Side-chain swaps in a minibinder against a Sphingomonadales protein

The target was the Sphingomonadales protein annotated as "Twin-arginine translocation pathway signal", or possibly one domain of it.

Target sequence: MATPLRVAAQASGLSEYERRVVGIAMRERDRVGAMLARPDVVAIADFSKPSHDARLHFVDMVGGSVRSHLVAHGRGSDPAHVGWLKQFSNSVGSFATSRGAYLTAGQYEGKYGASMRLRGLDLDNSNAFDRAIVMHPAWYAAPDMLAKFGKLGRSEGCFAMAPEDFSLVLGHLGAGRLLYADRISEA

Starting binder, 68 residues: SREETKAYIRMLQRDLAIYKEMLAEVNRQIANTGDGYIKDKLKNKRKIILEWMKDTIEQLKKAFKKLQ

Backbone model:
């Protein structure tokens, strides 16, 4: 039988792109399975899109809605700073974004403010914990960067969001949620 | 191509000019902020801007060599 999310996506006014995002969220939620203490929202970061697009998608797996935000990528993924992620890397010291599934692993207070720890669930992001890859707020991930540069600043491999957006997201995020990072248009 | 490289150089030069303005502003903010947590955050912002400027200067050097 159809899952609640599949039924909701079919009934909603989602774009073709958003339906693809929801499909990937369903696939990855099912693949990760019981490790997700909080499976009702899945985050999809689509690095086939440039940093000036709202490419971080929070999928409500019960209601089928999609909410989208800007997210910066690592400077090792975009050394020329053209605003497009050119490559993923799991290497320690690369300062690059890593692809794959992540598990949110608990809020903490860091040098950026309130932040969310991540655990890598795939071979391509297995070093995430040792690399201290987290979700965090950053001034350089805010929309005013687009007015100045047409692109966001870059992190050291973390998923950096505008402070206002991340404050809202963090309030509902919690540990045990899925974040999946990839190029979904090309997969 | 040579034209793509020239366009890239123009982008890097524009970015660098903006970084210089951002650096001047953050330096002014630091000068007007007492010691403490807020000043430390401003100093971290300055460090990031300086790292971006260094990267941009490196990319400009590479791009100019491609035009030779």
């Amino acid at each position: 039988m159809a899952t609640p999310l599949r039924v909701a996506a079919q009934a909603s006014g989602l774009s073709e792109y958003e339906r693809r995002v929801v499909g990937i969220a369903m696939r990855e939620r099912d693949r990760v399975g019981a490790m997700l203490a909080r499976p009702d929202v899945v985050a999809i970061a689509d690095f086939s899109k440039p940093s000036h697009d709202a490419r971080l998608h929070f999928v409500d797996m019960v209601g089928g809605s999609v909410r989208s935000h800007l997210v910066a990528h690592g400077r090792g993924s975009d050394p020329a700073h053209v605003g497009w992620l050119k490559q993923f890397s799991n290497s320690v010291g690369s300062f690059a974004t890593s692809r794959g599934a992540y598990l949110t692993a608990g809020q903490y207070e860091g040098k950026y403010g309130a932040s969310m720890r991540l655990r890598g669930l795939d071979l391509d992001n297995s070093n995430a914990f040792d690399r201290a890859i987290v979700m965090h707020p950053a001034w350089y991930a805010a929309p005013d960067m687009l007015a100045k540069f047409g692109k966001l600043g870059r992190s050291e491999g973390c998923f950096a969001m505008a402070p206002e957006d991340f404050s809202l997201v963090l309030g509902h995020l919690g540990a045990g949620r899925l974040l999946y990072a990839d190029r979904i248009s090309e997969a | 191509s040579r034209e793509e490289t020239k366009a890239y150089i123009r982008m890097l030069q524009r970015d660098l000019a903006i970084y210089k303005e951002m650096l001047a502003e953050v330096n002014r903010q630091i000068a007007n902020t007492g010691d403490g947590y807020i000043k430390d955050k401003l100093k971290n912002k300055r460090k990031i801007i300086l790292e971006w400027m260094k990267d941009t200067i490196e990319q400009l050097k590479k791009a100019f060599k491609k035009l030779q």

Every structure and outcome here was predicted by computer, and none was measured at the bench.

1. We began with two swaps in the binder, D15P and E51K, and the result ranked far worse than the starting design, our first reference. Asp15, on the binder's first helix, had rested against the target's Phe149 and formed a salt bridge with its Lys151. Glu51, on the second helix, had sat near the like-charged target residue Glu156. The variant could not be placed reliably. Proline removed a charge and may have distorted the helix, but its effect could not be separated from the lysine's.

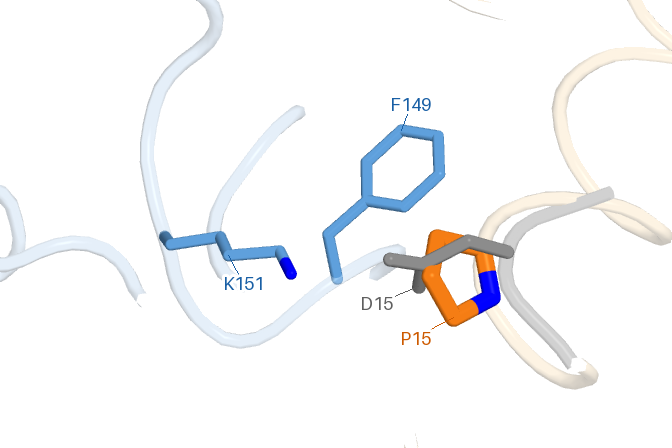
D15P laid onto the reference pose, with the old side chain in gray, the new one in orange, and the target's Phe149 and Lys151 in blue. Here and below, any dashes link polar atoms that lie close in one sampled model; the text follows the consensus of the predictions, so the two can differ.

2. Next came Y8M with I18D, a pair that underperformed in silico. In the reference, the binder's Tyr8 lay against target Ala80, and its Ile18 against target Lys148 and Phe149. No dependable pose emerged for the variant. A carboxylate seemed a poor neighbor for the phenylalanine ring, although losing the tyrosine could also have mattered.

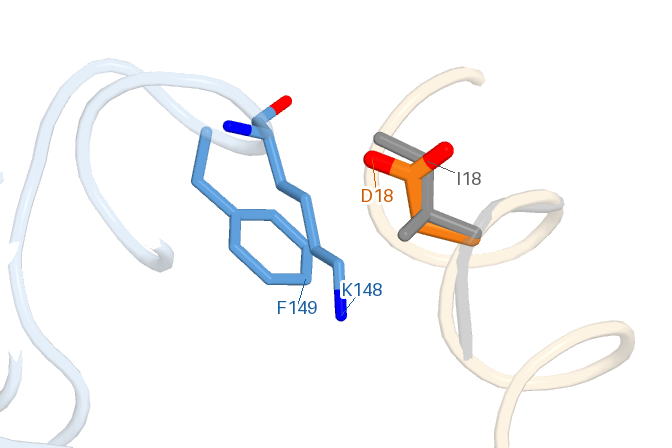
I18D overlaid on the reference pose, beside the target's Lys148 and Phe149.

3. With D55Q alone, the modelled interaction got much weaker. Asp55, on the binder's second helix, had formed salt bridges with the target's Arg75 and Arg154. Glutamine could offer those arginines hydrogen bonds but no opposite charge. That was the likely cost, though the new binding mode was too uncertain to inspect.

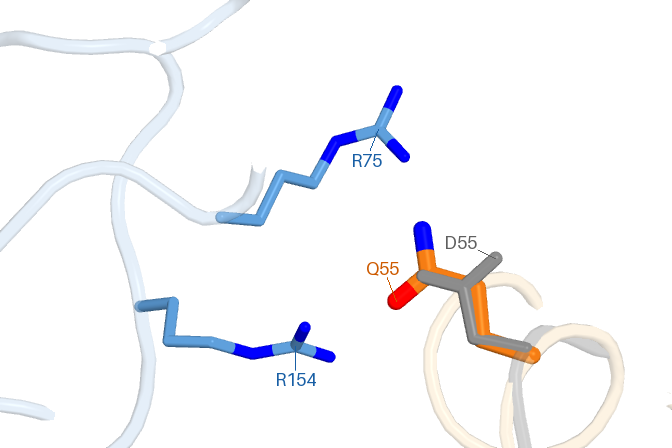
D55Q placed on the reference pose, with the target's Arg75 and Arg154.

4. This step combined D15V and Q59I, and it ranked far below the reference. Valine could not reproduce the salt bridge from binder Asp15 to target Lys151, whereas binder Gln59, on the second helix, had only grazed target Pro79. Position 15 therefore looked the likelier cause, but with two swaps and no trustworthy pose, that remained an inference.

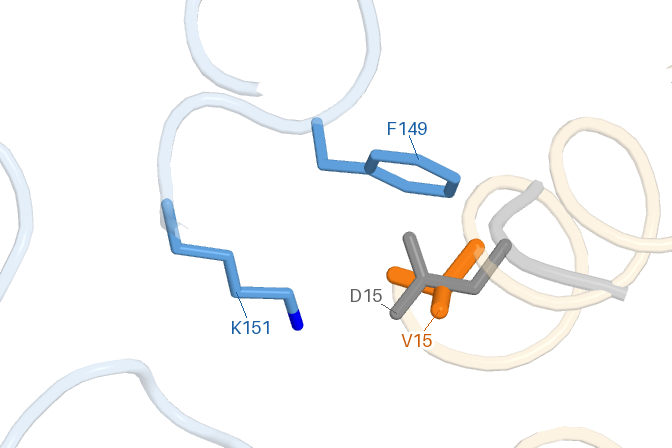
D15V superimposed on the reference pose, near the target's Phe149 and Lys151.

5. The swap K45Y underperformed badly in silico. Lys45, on the binder's second helix, had leaned on the target's Trp139, a reminder that lysine's long carbon chain can pack as well as carry a charge. A rigid ring may have fitted less easily beside that tryptophan, though the prediction gave no firm arrangement to check.

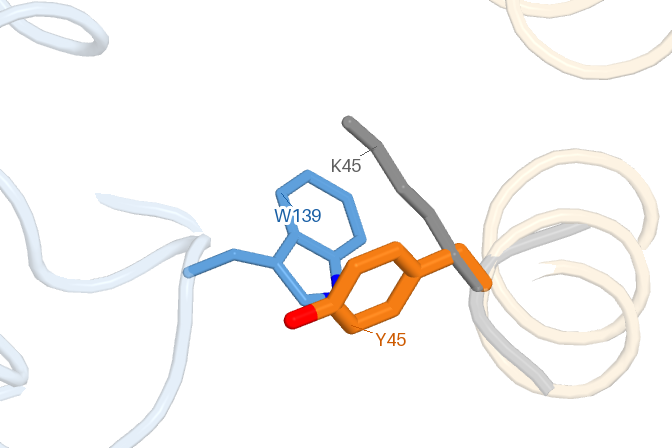
K45Y laid onto the reference pose, next to the target's Trp139.

6. Back at binder position 55, D55K ranked far worse. The swap put a positive charge where aspartate had paired with the target's Arg75 and Arg154, and the binder found no convincing placement. The natural reading was that attraction had given way to repulsion.

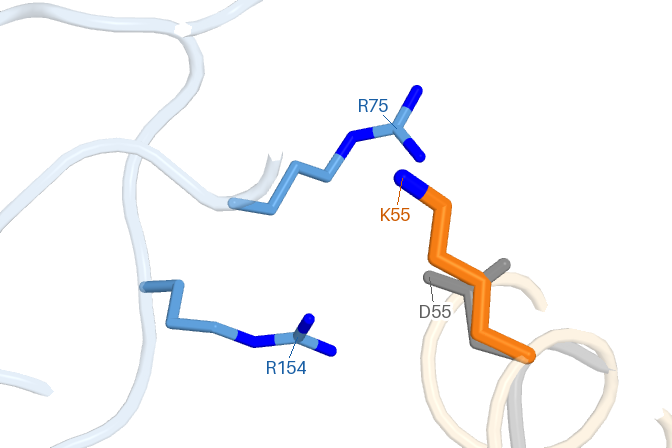
D55K overlaid on the reference pose, with the target's Arg75 and Arg154.

7. When D15L and D55R were made together, the modelled interaction weakened sharply. The binder gave up the acid facing target Lys151, while the acid facing target Arg75 and Arg154 became a base. No reliable complex was predicted, and either swap might have been enough to account for that.

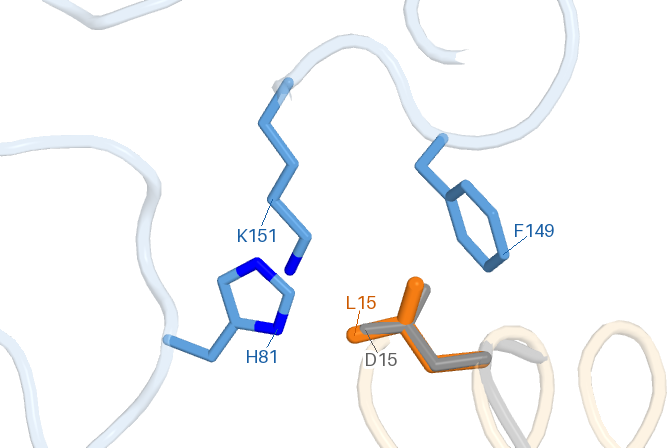
D15L set on the reference pose, among the target's His81, Phe149 and Lys151.

8. Then came W52M, which ranked far behind the starting design. Trp52, on the binder's second helix, had nestled among the target's Trp139, Tyr140, Met145 and Gly153. The variant's position was unresolved. Methionine kept the site hydrophobic, but its slim chain presumably could not cover the surface that the broad indole ring had covered.

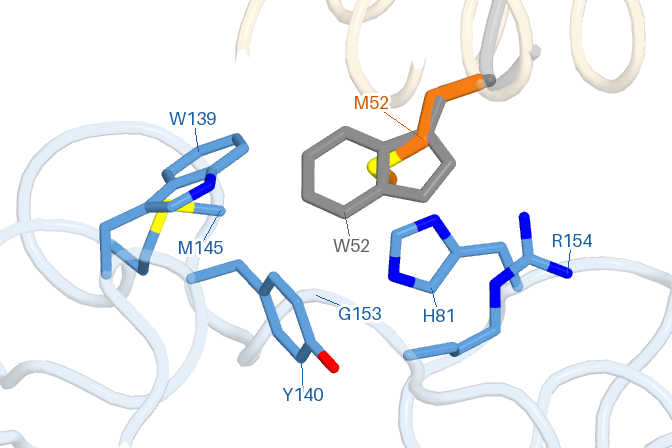
W52M laid onto the reference pose, with the target's His81, Trp139, Tyr140, Met145, Gly153 and Arg154.

9. The swap D55E outperformed the starting design in silico and became the reference. Where the binder's aspartate had bridged to target Arg75 and Arg154, glutamate paired with Arg154 only. So the ranking rose even as a salt bridge disappeared. Perhaps the extra methylene let the same charge meet Arg154 at a more comfortable angle, but the contacts alone did not explain the gain.

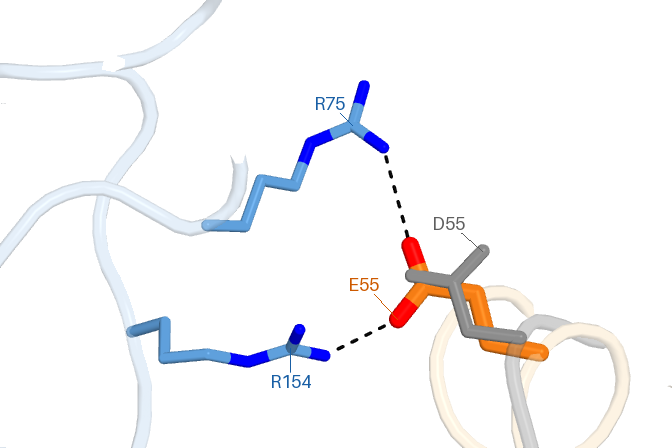
D55E with the target's Arg75 and Arg154.

10. W52M was tried again, now alongside Glu55, and it underperformed the new reference by a wide margin in silico. Binder Trp52 had still been seated against target Trp139, Tyr140, Met145 and Gly153, and with methionine the pose again became uncertain. The longer acid nearby evidently did not compensate for the missing ring.

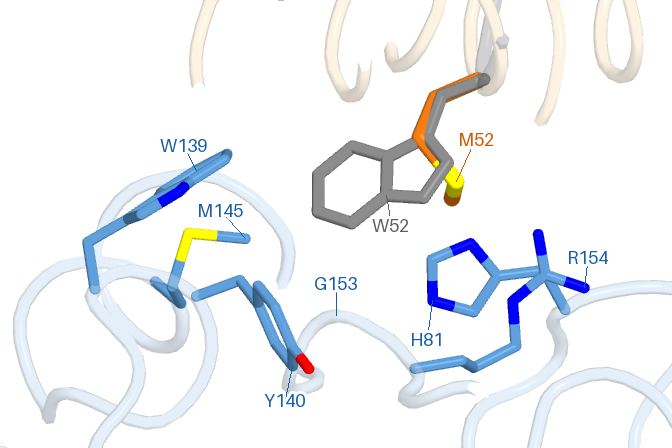
W52M overlaid on the pose of the Glu55 design, with target residues including Trp139, Tyr140, Met145 and Gly153.

11. The pair D15Q and Q59S ranked worse than the reference. The binder's Gln15 still lay against target Phe149, but the salt bridge to target Lys151 became a hydrogen bond. Its Ser59 lost the glutamine's faint touch on target Pro79, and elsewhere binder Tyr8 lost a hydrogen bond to the backbone of target Ala80. Giving up the charge at position 15 was a plausible cause, although this step isolated neither swap.

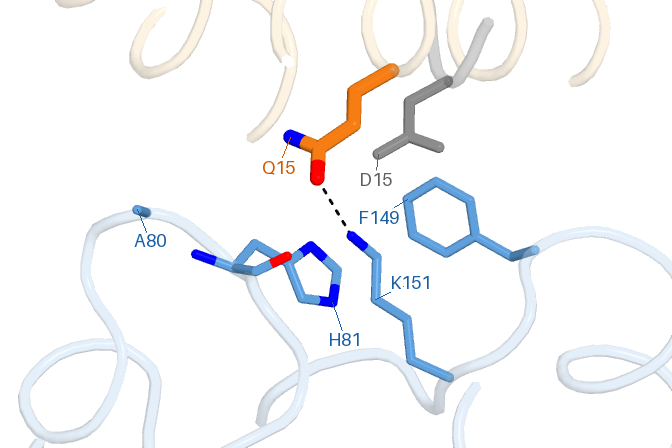
D15Q with the target's Ala80, His81, Phe149 and Lys151.

12. With Q59A by itself, the modelled interaction got stronger, and Ala59 joined Glu55 in the reference. The binder's glutamine had merely brushed target Pro79, and alanine made no lasting contact at all, so no new interaction accounted for the result. Alanine's liking for helices may have helped, as may the removal of a flexible polar group from the edge of the interface.

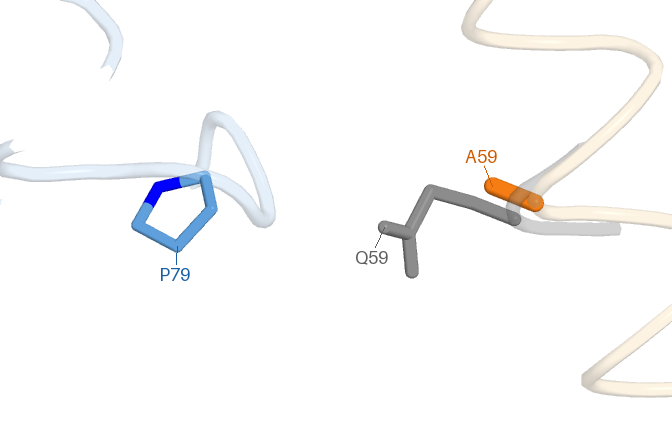
Q59A near the target's Pro79.

13. On this background W52M came up once more, and it ranked far worse. The binder's tryptophan had kept its place against target Trp139, Tyr140, Met145 and Gly153, while the methionine variant had no credible pose. The same result in three backgrounds argued that this patch favored a large, flat side chain, and that being hydrophobic was not enough.

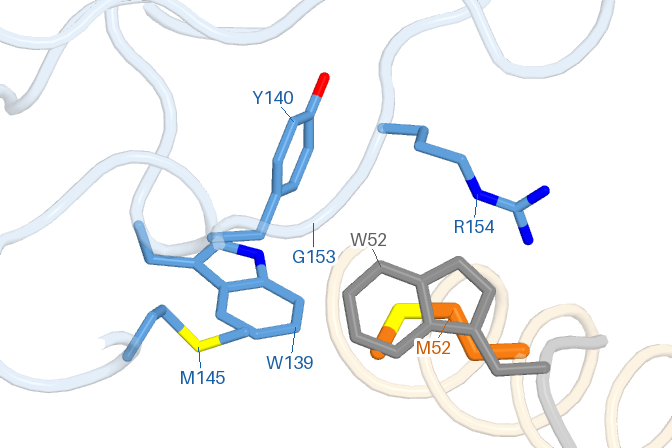
W52M with the target's Trp139, Tyr140, Met145, Gly153 and Arg154.

14. After the swap E55Y, the modelled interaction was much weaker. The binder's tyrosine settled against target Arg75, but the salt bridge to target Arg154 was gone. Binder Glu51 also ended up close to target Glu156, acid facing acid. Taken with the glutamine and lysine results, this suggested that position 55 needed a negative charge, for which packing was no substitute.

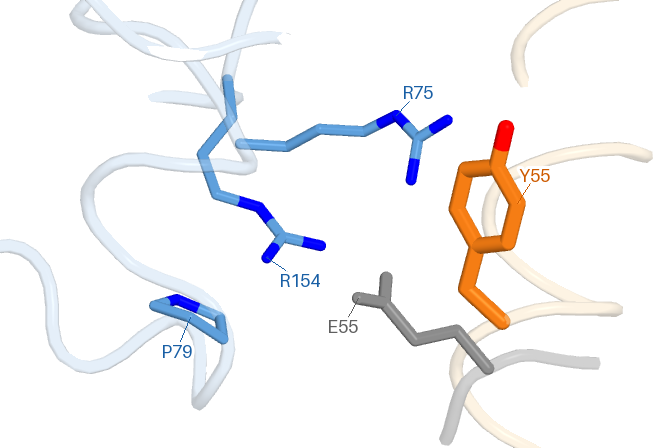
E55Y with the target's Arg75, Pro79 and Arg154.

15. This step brought E51M and A59L together, and the variant ranked better, so both were carried forward with Glu55. Neither binder position had held a steady contact in the previous reference. Now Met51 lay along target Arg75, and Leu59 reached target Ala80. Added nonpolar packing probably helped, and removing an acid that could stray toward target Glu156 may have helped too. The credit belonged to the pair, since neither swap was tested alone.

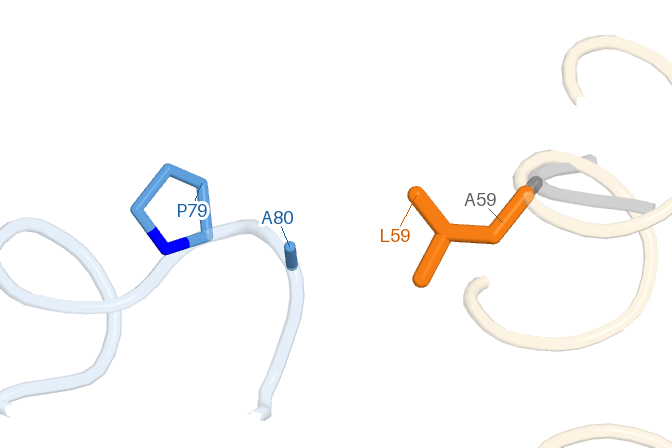
A59L beside the target's Pro79 and Ala80.

16. On the binder's first helix, I18Y underperformed the updated reference in silico. Tyrosine touched the same target residues as isoleucine had, Lys148 and Phe149, so the contacts offered no clear reason. A compact, nonpolar side chain may simply have fitted better, a reading also consistent with the earlier variant that carried aspartate here.

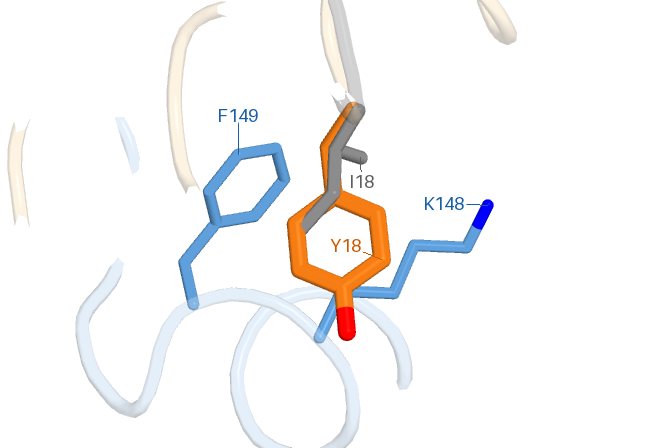
I18Y with the target's Lys148 and Phe149.

17. The swap K45V ranked far below the reference. Binder Lys45 had been resting on target Trp139, and with valine the complex could not be modelled with any certainty. Valine was probably too short to reach, and its branched shape less suited to a helix. Since tyrosine had also fared poorly, lysine's flexible length, its positive charge near the aromatic ring, or both seemed to matter.

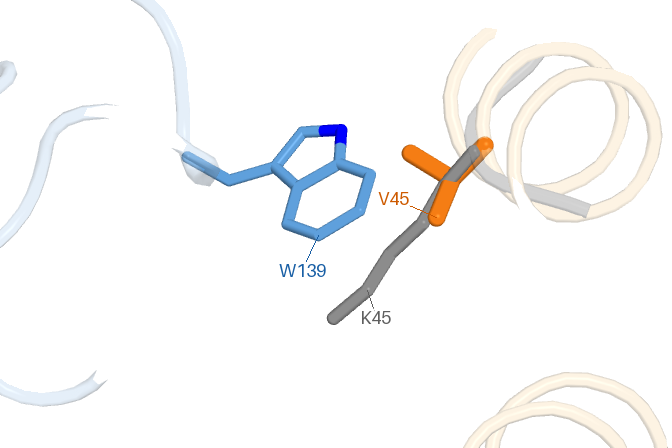
K45V placed on the reference pose, next to the target's Trp139.

18. With Y37F, the ranking was essentially unchanged, and the reference kept its tyrosine. Tyr37, on the binder's second helix, had only skimmed the target's Glu109 and Gly113, and phenylalanine made no persistent contact. The hydroxyl apparently contributed little at this outlying position.

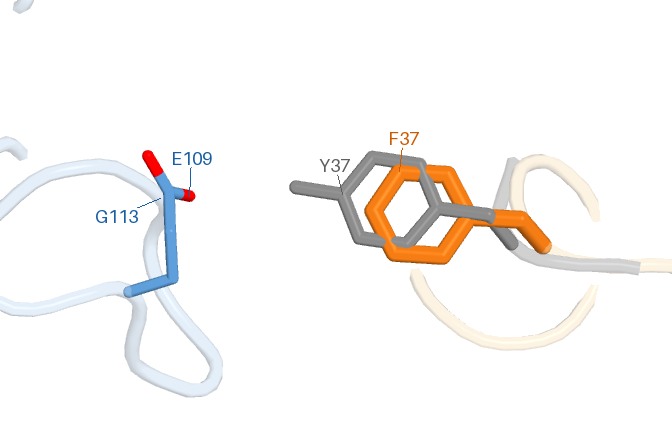
Y37F near the target's Glu109 and Gly113.

The best design overall was thus the one from step 15. It differed from the start by E51M, D55E and Q59L, ranked far better than the start, and had a confidently predicted interface.

Final binder: SREETKAYIRMLQRDLAIYKEMLAEVNRQIANTGDGYIKDKLKNKRKIILMWMKETIELLKKAFKKLQ

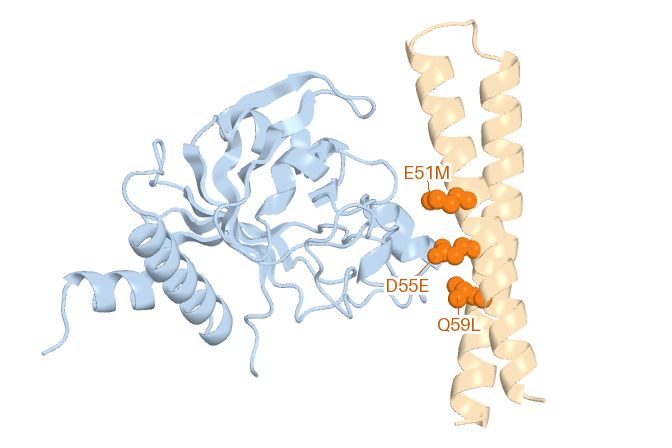
The whole final complex, with the target in pale blue, the binder in pale orange, and the binder's changed side chains Met51, Glu55 and Leu59 as orange spheres.

So what did this target want from a binder? First, the predictions favored good coverage of its aromatic surface. The binder's Trp52 spanned target Trp139, Tyr140, Met145 and Gly153, while binder Met22, Lys45, Ile48 and Ile49 gathered around that same Trp139. Binder Asp15, Ile18, Tyr19 and Met22 covered target Phe149. Among the side chains tried, tryptophan did best at 52, lysine at 45 and isoleucine at 18. Positions 19, 22, 48 and 49 were never varied.

Second, the predictions favored acids opposite the target's Arg154 and Lys151. That meant glutamate ahead of aspartate at binder position 55, and probably aspartate at 15, although that position was only ever changed along with another. Around this core, they favored binder Met51 and Leu59 as a pair, against target Arg75 and Ala80, with binder Tyr8 hydrogen-bonded to the backbone of that alanine.

The things to avoid, by these predictions, were a neutral or positive residue at binder position 55, methionine in place of Trp52, tyrosine or valine in place of Lys45, tyrosine at 18 and, less certainly, loss of the acid at 15.